Side-chain swaps in a minibinder against a DUF4404 family protein

The target is a DUF4404 family protein from an Anaerolineales bacterium.

Target sequence: MDNKENQTQVHTLLRQLHHELRHVDQISDRDRELLNHLSQHLEAALAQAGQPDEPLSSRLEAAVAELTTTHATIVSLLNQISAALSNMGI

Starting binder sequence: SREAERLARIARSLLESLRSRNPEVYEAFSSALDRVEDRAAEGEPEAFRQIILILLKIIIDILKSQ

Computed backbone of the complex, before any changes:
Amino acid sequence: MDNKENQTQVHTLLRQLHHELRHVDQISDRDRELLNHLSQHLEAALAQAGQPDEPLSSRLEAAVAELTTTHATIVSLLNQISAALSNMGI
Amino acid sequence: SREAERLARIARSLLESLRSRNPEVYEAFSSALDRVEDRAAEGEPEAFRQIILILLKIIIDILKSQ
């Protein structure tokens, strides 16, 4: 699958994730802390001038693996996004 | 690129959900998107990655606020 197909898949998955945010109930304090750590990593990655220390896909995969949320669709979408990013070398 | 522009539109739609709840975060993300969109229009290779990072961060920040 070439990078254009992976980019289109990422776009589709992120649209679906945006839609699913409306279905999220209150999350646990543990999951909130994990998401806060992920948010801090994303902020640090945005500050890096095009030379990331670690692939975005690896950080996302690791964070999702620790979530205990019952929102299976959100977890599934995040895992699919991680896979598409990995295929792109991101 | 066309894909980067499409992702930026999704990010701006998500930002509208933050506009009333956290206007400082809204302004920061909007400014970041403006800069990345300008670089994407100039053909910078990192623009797509940066839009994905911004979009994911917006989504994660919304999730953790639940």

All structures and binding outcomes here are computed, and none is measured.

1. Do the binder swaps Leu53→Met, Leu55→Tyr and Lys57→Asp compromise recognition of the target? Result: Yes, predicted recognition suffers badly, and the starting design remains the baseline. Originally, Leu53 rests against target Ala45, Leu46 and Leu56, Leu55 touches target Leu14, and Lys57 hydrogen-bonds to target Ser39 while lying along Leu42 and Glu43. The variant has no reliable placement. Aspartate might repel target Glu43, but no swap can be singled out.

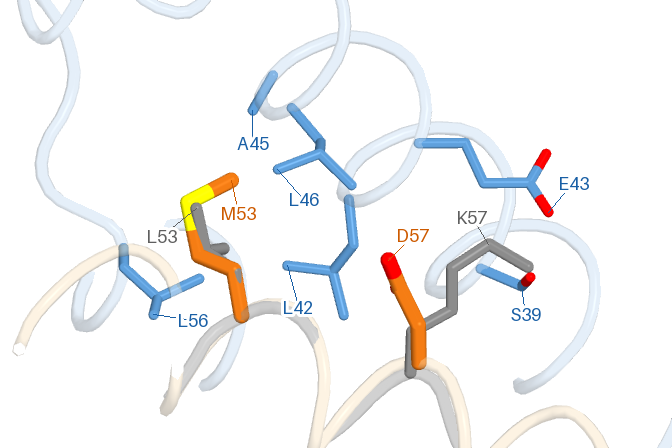
Leu53→Met and Lys57→Asp near target Ser39, Glu43 and Leu46, with old side chains gray, new ones orange and target residues blue. Here and below, any dashes link polar atoms that lie close in one sampled model; a bond that most other predictions lack is treated as absent in the text.

2. Does binding get worse or better with Leu7→His, Leu14→Asp and Leu63→Phe? Result: Far worse, the prediction says. The original leucines meet the target at His11, at His18, and at Leu21 and Val24, respectively. With two made polar and the third enlarged, the model finds no convincing complex.

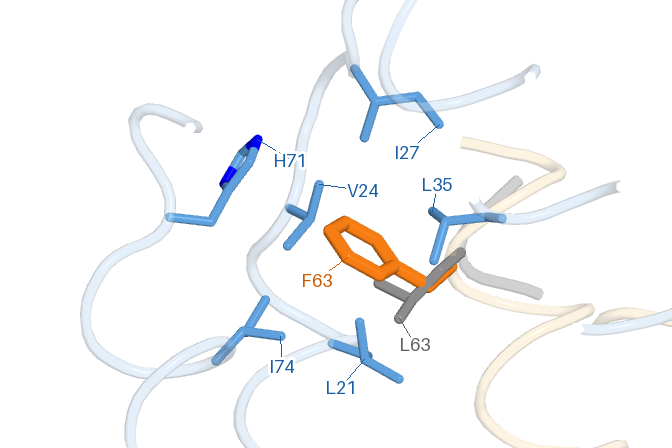
Leu63→Phe near target Leu21, Val24 and Ile74.

3. Is Lys57→Pro tolerated without loss of affinity? Result: No, predicted affinity falls sharply, and the binder cannot be placed with confidence. Proline lacks lysine's reach toward target Ser39 and Glu43. It also lacks a backbone amide hydrogen, so it probably disrupts the binder's third helix, which supplies most of the interface.

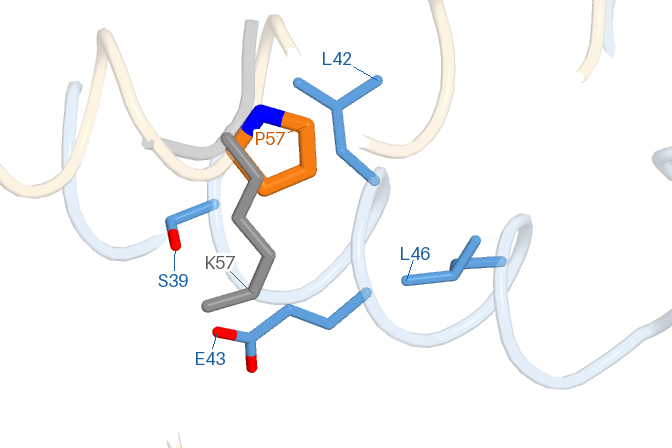
Lys57→Pro near target Ser39, Leu42 and Glu43.

4. Does Glu3→Met help or harm binding? Result: It helps in the model, and this design becomes the baseline. Glutamate lies against target Gln7, whereas methionine also reaches Thr8 and His11. A flexible, nonpolar side chain seems to cover this part of the target helix better than a charged one.

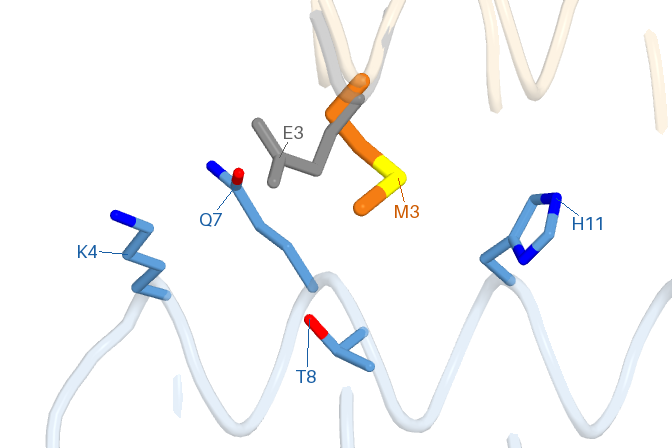
Glu3→Met near target Gln7, Thr8 and His11.

5. Is the Leu63→Met version a better binder than the baseline? Result: No, it is predicted to be much poorer. Leucine sits among target Leu21, Val24 and Ile74, and methionine trades Val24 for Leu35. Both side chains suit hydrophobic surroundings, and this small rearrangement does not explain so large a drop.

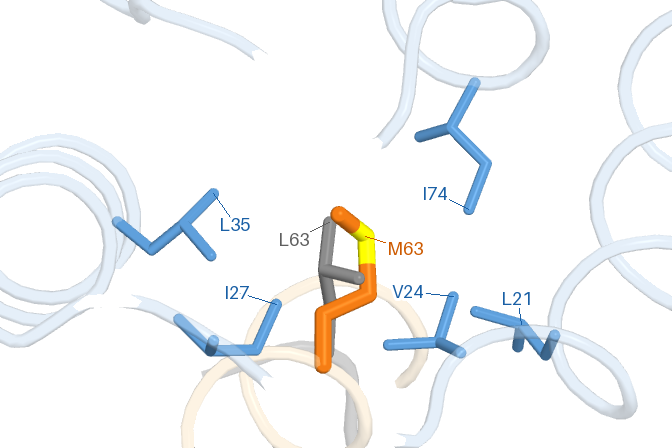
Leu63→Met near target Leu21, Val24, Leu35 and Ile74.

6. Is the combination of Arg6→Tyr, Leu14→Asp and Ile52→Leu harmful or helpful? Result: Very harmful, by prediction. Tyr6 keeps arginine's contact with target His11, and Asp14 adds a hydrogen bond to target His18. Ile52 sits against target Leu85, but Leu52 only grazes it, along with Val10, Leu14 and Ile90. Looser packing may contribute, as may aspartate's poor fit in a helix.

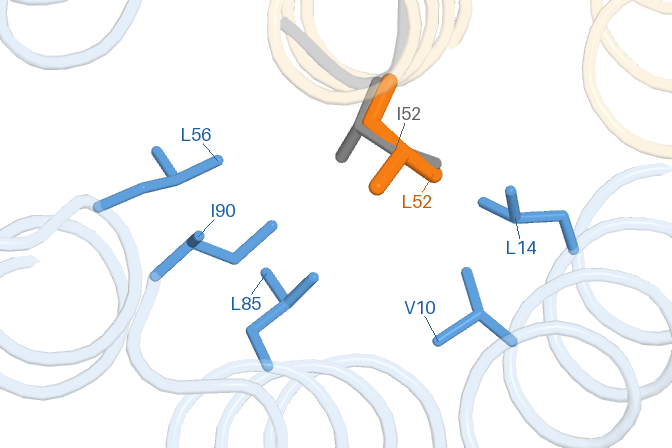
Ile52→Leu near target Val10, Leu14, Leu85 and Ile90.

7. Does Met3→Gln compromise recognition? Result: Yes, severely in the model. Glutamine keeps target Gln7 and hydrogen-bonds to Thr8, but gives up methionine's packing on Thr8 and His11. Binder Phe48 also loses target Ile90. With both glutamate and glutamine trailing methionine, nonpolar contact appears more valuable here than a hydrogen bond.

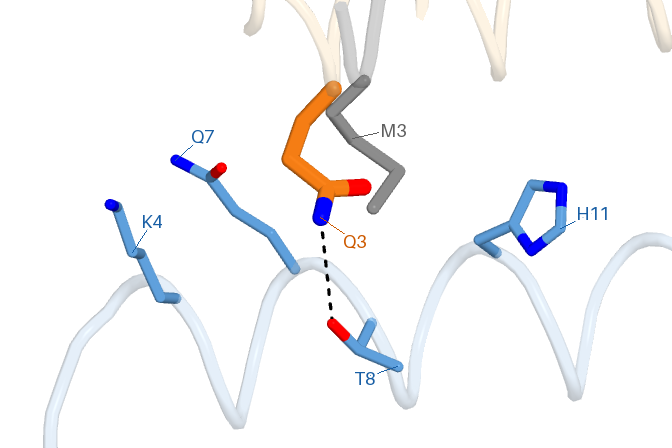
Met3→Gln near target Gln7, Thr8 and His11.

8. Does binding get worse or better with Lys57→Tyr? Result: Much worse, most likely, as computed. Tyrosine lies against target Ser39, Leu42 and Glu43, but loses lysine's hydrogen bond to Ser39 and salt bridge to Glu43. Binder Ile60 and Asp61 lose their hold on target Ser39 too. A new contact between binder Phe29 and target Leu46 apparently cannot replace this polar network.

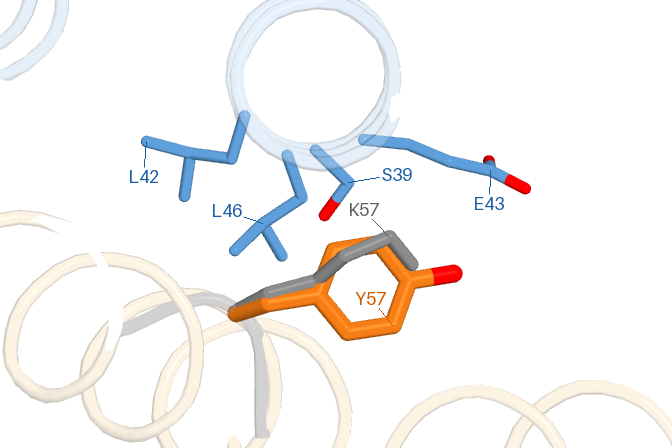
Lys57→Tyr near target Ser39, Leu42 and Glu43.

9. Are Phe29→Asn, Leu55→Arg and Lys64→Ile tolerated without loss of affinity? Result: Yes, predicted affinity even improves, and all three swaps join the baseline. Neither residue at binder position 29 touches the target steadily. Where Leu55 only brushes target Leu14, arginine packs against it and hydrogen-bonds to His11. Ile64 gives up a hydrogen bond to target Asn36 but adds packing on Arg32, keeping the backbone bond there. Binder Ile52 and Leu56 gain hydrophobic contacts, while Met3 and Ile10 slip off target His11. The credit cannot be divided among the swaps.

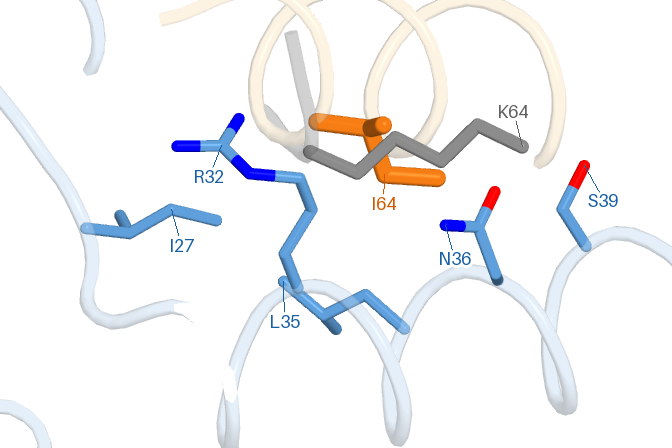
Lys64→Ile near target Arg32, Leu35 and Asn36.

10. Does Glu46→Leu help or harm binding? Result: Neither, really, in the prediction, so Glu46 stays. Glutamate skims target Gln51, while leucine settles against Gly50. This target loop probably offers too little surface at that spot to reward a hydrophobic side chain.

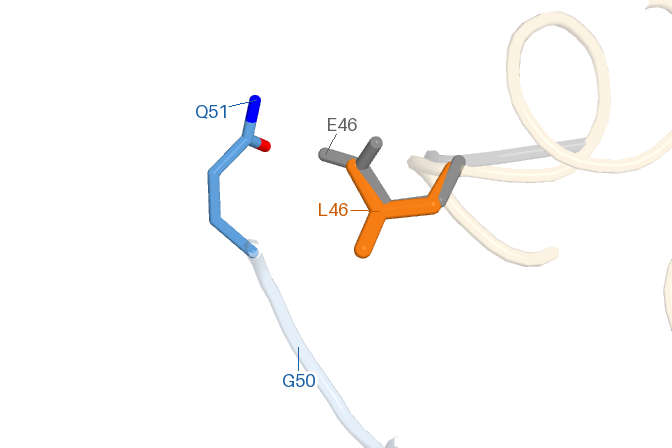
Glu46→Leu near target Gly50 and Gln51.

11. Do Gln50→Met, Leu53→Lys and Ser65→Thr make a better binder than the baseline? Result: No, a far poorer one is predicted, with no dependable binding arrangement. Gln50 and Ser65 have only glancing contacts in the baseline, but Leu53 nestles among target Ala45, Leu46 and Leu56. Putting a charge in that hydrophobic patch is a plausible cause, though it is not tested alone.

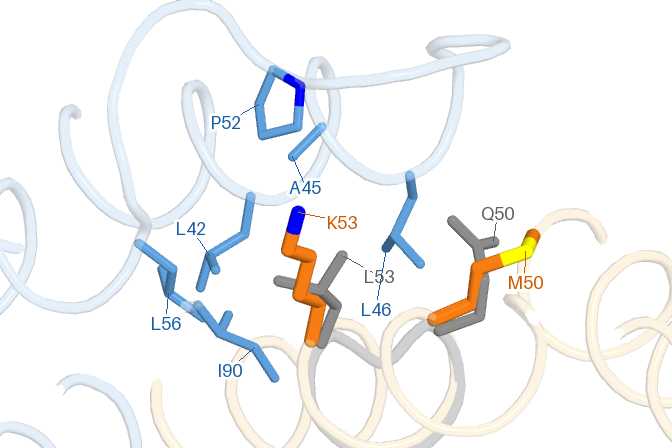
Leu53→Lys and Gln50→Met near target Ala45, Leu46 and Leu56, with the variant laid onto the earlier design's pose.

12. Are Ile10→Gln, Ala32→Ile and Leu63→Met together harmful or helpful? Result: Helpful, the model indicates, and all three enter the baseline. Ile10 has no lasting contact, and Gln10 just brushes target Arg15. Ala32 hardly reaches target Leu46, whereas isoleucine packs against it and Glu43, plausibly filling a gap from the binder's second helix. Met63 keeps target Leu21 and Leu35 but drops Val24 and Ile27. Binder Ile52 loses target Leu85, and Arg55 now lies near the like-charged target Arg15. Met63 alone fares badly in trial 5, so its companions may offset it, or its effect may depend on the background.

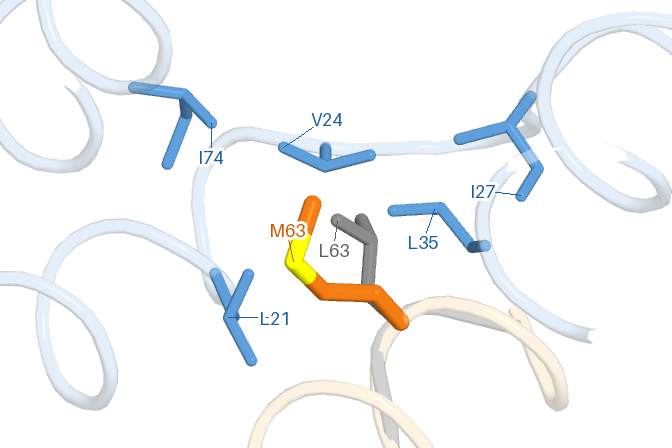
Leu63→Met near target Leu21, Val24, Ile27 and Leu35.

13. Do Arg35→Asn, Ile52→Tyr and Arg55→Gln compromise recognition? Result: Yes, predicted recognition weakens. Binder position 35 stays clear of the target. Tyr52 adds target Gln7 and Ile90 to isoleucine's Val10 and Met88. Gln55 avoids the like charge of target Arg15 but exchanges the hydrogen bond to His11 for packing on Leu14. Losing that bond may matter, even though binder Gln10 now bonds to target His11.

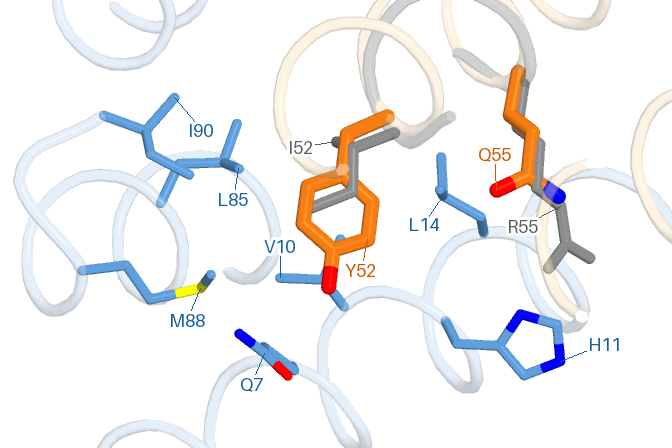
Ile52→Tyr and Arg55→Gln near target Val10, His11, Leu14 and Met88.

14. Does binding get worse or better with Val36→Leu, Glu46→Leu and Gln66→Phe? Result: Worse, according to the model. Binder positions 36 and 46 make little contact either way. At the binder's tip, Phe66 loses glutamine's hydrogen bond to the backbone of target Leu21, but spreads over Leu21, Val24, Asp25 and Gln26 and makes a backbone bond to Arg32. Losses elsewhere, including binder Ile52 against target Met88, may outweigh these gains.

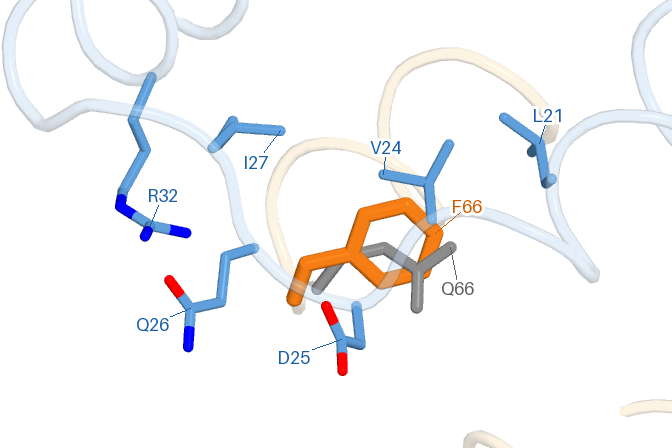
Gln66→Phe near target Leu21, Val24, Asp25, Gln26 and Arg32.

15. Are Val36→Thr, Phe48→Thr and Lys57→Phe tolerated without loss of affinity? Result: No, much of the predicted affinity is lost. Thr36 loses a faint contact with target Leu46, and Thr48 loses phenylalanine's contact with target Gln7. The binder shifts, with Phe57 meeting target Leu14, Leu17, His18 and Leu21 in place of Leu42 and Glu43. Lysine may help hold the original orientation.

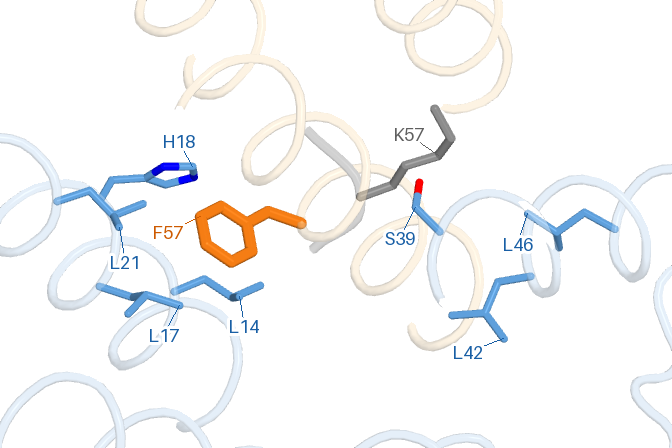
Lys57→Phe with target Leu14, Leu17, His18, Leu21 and Leu42.

16. Do Glu46→Met, Phe48→Val and Lys57→Thr help or harm binding? Result: They harm predicted binding greatly, and no trustworthy complex emerges. Glu46 is peripheral, but Phe48 leans on target Gln7, and Lys57 on target Leu42 and Glu43. Valine and threonine are shorter and less suited to a helix, so either could contribute.

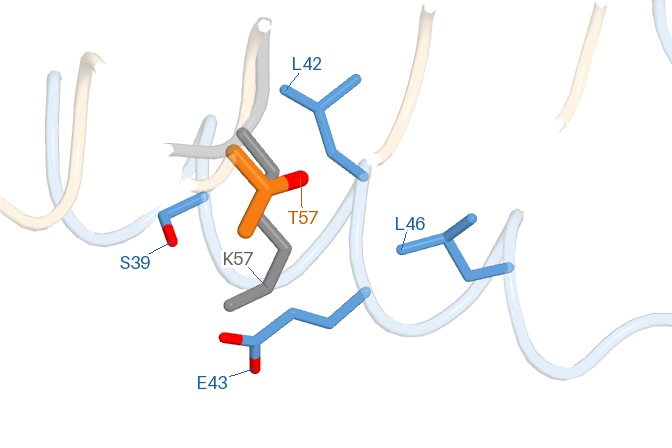
Lys57→Thr near target Ser39, Leu42 and Glu43.

17. Is the version with Phe48→Gln, Arg55→His and Ile62→Arg a better binder than the baseline? Result: No, it is predicted to be poorer. Gln48 adds a hydrogen bond to target Gln7, and Arg62 adds one to target His18 while keeping contact with Leu21. His55 rests on target Leu14 and loses arginine's bond to His11. That loss echoes trial 13, but neither trial isolates it.

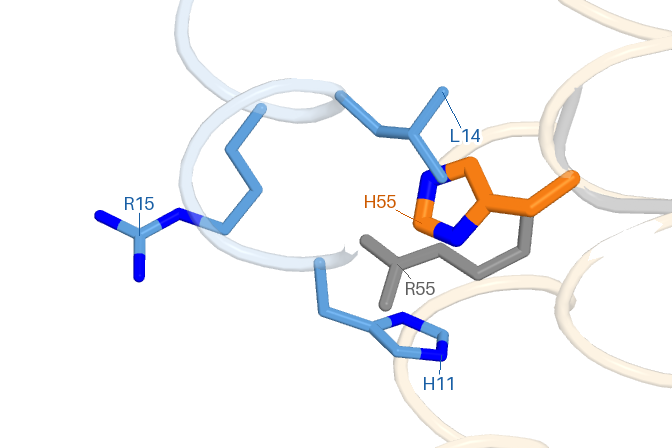
Arg55→His near target His11, Leu14 and Arg15.

18. Is Ile52→Phe harmful or helpful? Result: Harmful, by prediction. Phenylalanine keeps target Val10 but loses Met88, while binder Met3 and Leu53 lose target Lys4 and Ala45, respectively. Since leucine and tyrosine here also appear in weaker designs, isoleucine's compact, branched shape may matter more than bulk.

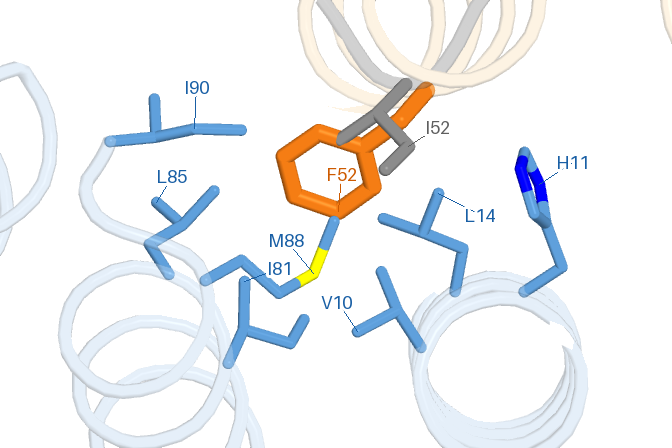
Ile52→Phe near target Val10, Leu85 and Met88.

19. Does Leu53→Tyr compromise recognition? Result: Yes, predicted recognition declines. Leucine fits among target Leu42, Ala45, Leu46 and Leu56. The variant binds in a different arrangement in the model, with tyrosine against target Leu14 and His18, suggesting that the original site does not readily accept a large ring.

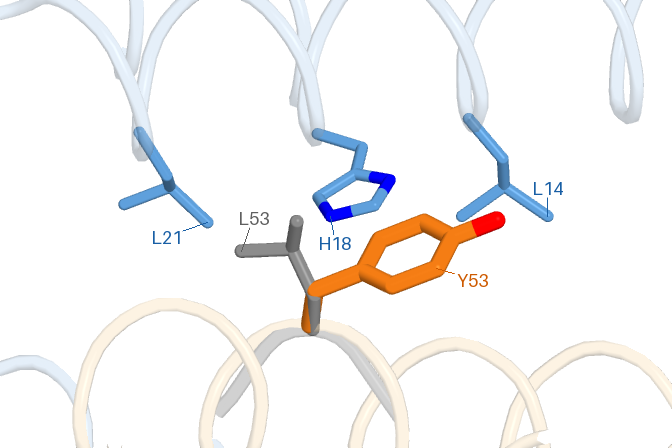
Leu53→Tyr near target Leu14, His18 and Leu21, with the old binder laid onto the new pose.

The best design overall is that of trial 12, carrying Glu3→Met, Ile10→Gln, Phe29→Asn, Ala32→Ile, Leu55→Arg, Leu63→Met and Lys64→Ile. It is predicted to bind far better than the starting design, with a confidently modelled interface.

Final binder sequence: SRMAERLARQARSLLESLRSRNPEVYEANSSILDRVEDRAAEGEPEAFRQIILIRLKIIIDIMISQ

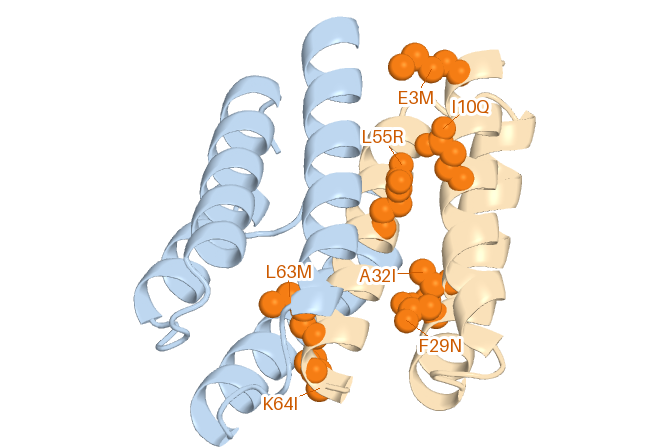
The final complex, with the target pale blue, the binder pale orange and side chains that differ from the start as orange spheres.

Against this target, the predictions favor a helix with a largely aliphatic face. Binder Ile52 meets target Val10 and Met88, Leu53 fills the patch around target Leu46, and Leu56, Ile59, Ile60, Ile62 and Met63 continue the strip, covering target Leu14, Leu17, Leu21, Leu35, Leu38 and Leu42. Aromatic rings at binder positions 52 and 53 are best avoided, as is, probably, a charge at 53.

Beside that strip, the predictions favor lysine at binder position 57, next to target Glu43, with proline and tyrosine each very costly. Binder Asp61 supplies a hydrogen bond to target Ser39. At binder position 3, nonpolar methionine outperforms polar side chains near target Gln7. Arg55 bonding to target His11, Ile32 against target Leu46 and Ile64 against target Arg32 also belong to the favored design, although each arrives with other swaps. Extra hydrogen bonds or broader contact do not by themselves ensure better predicted binding.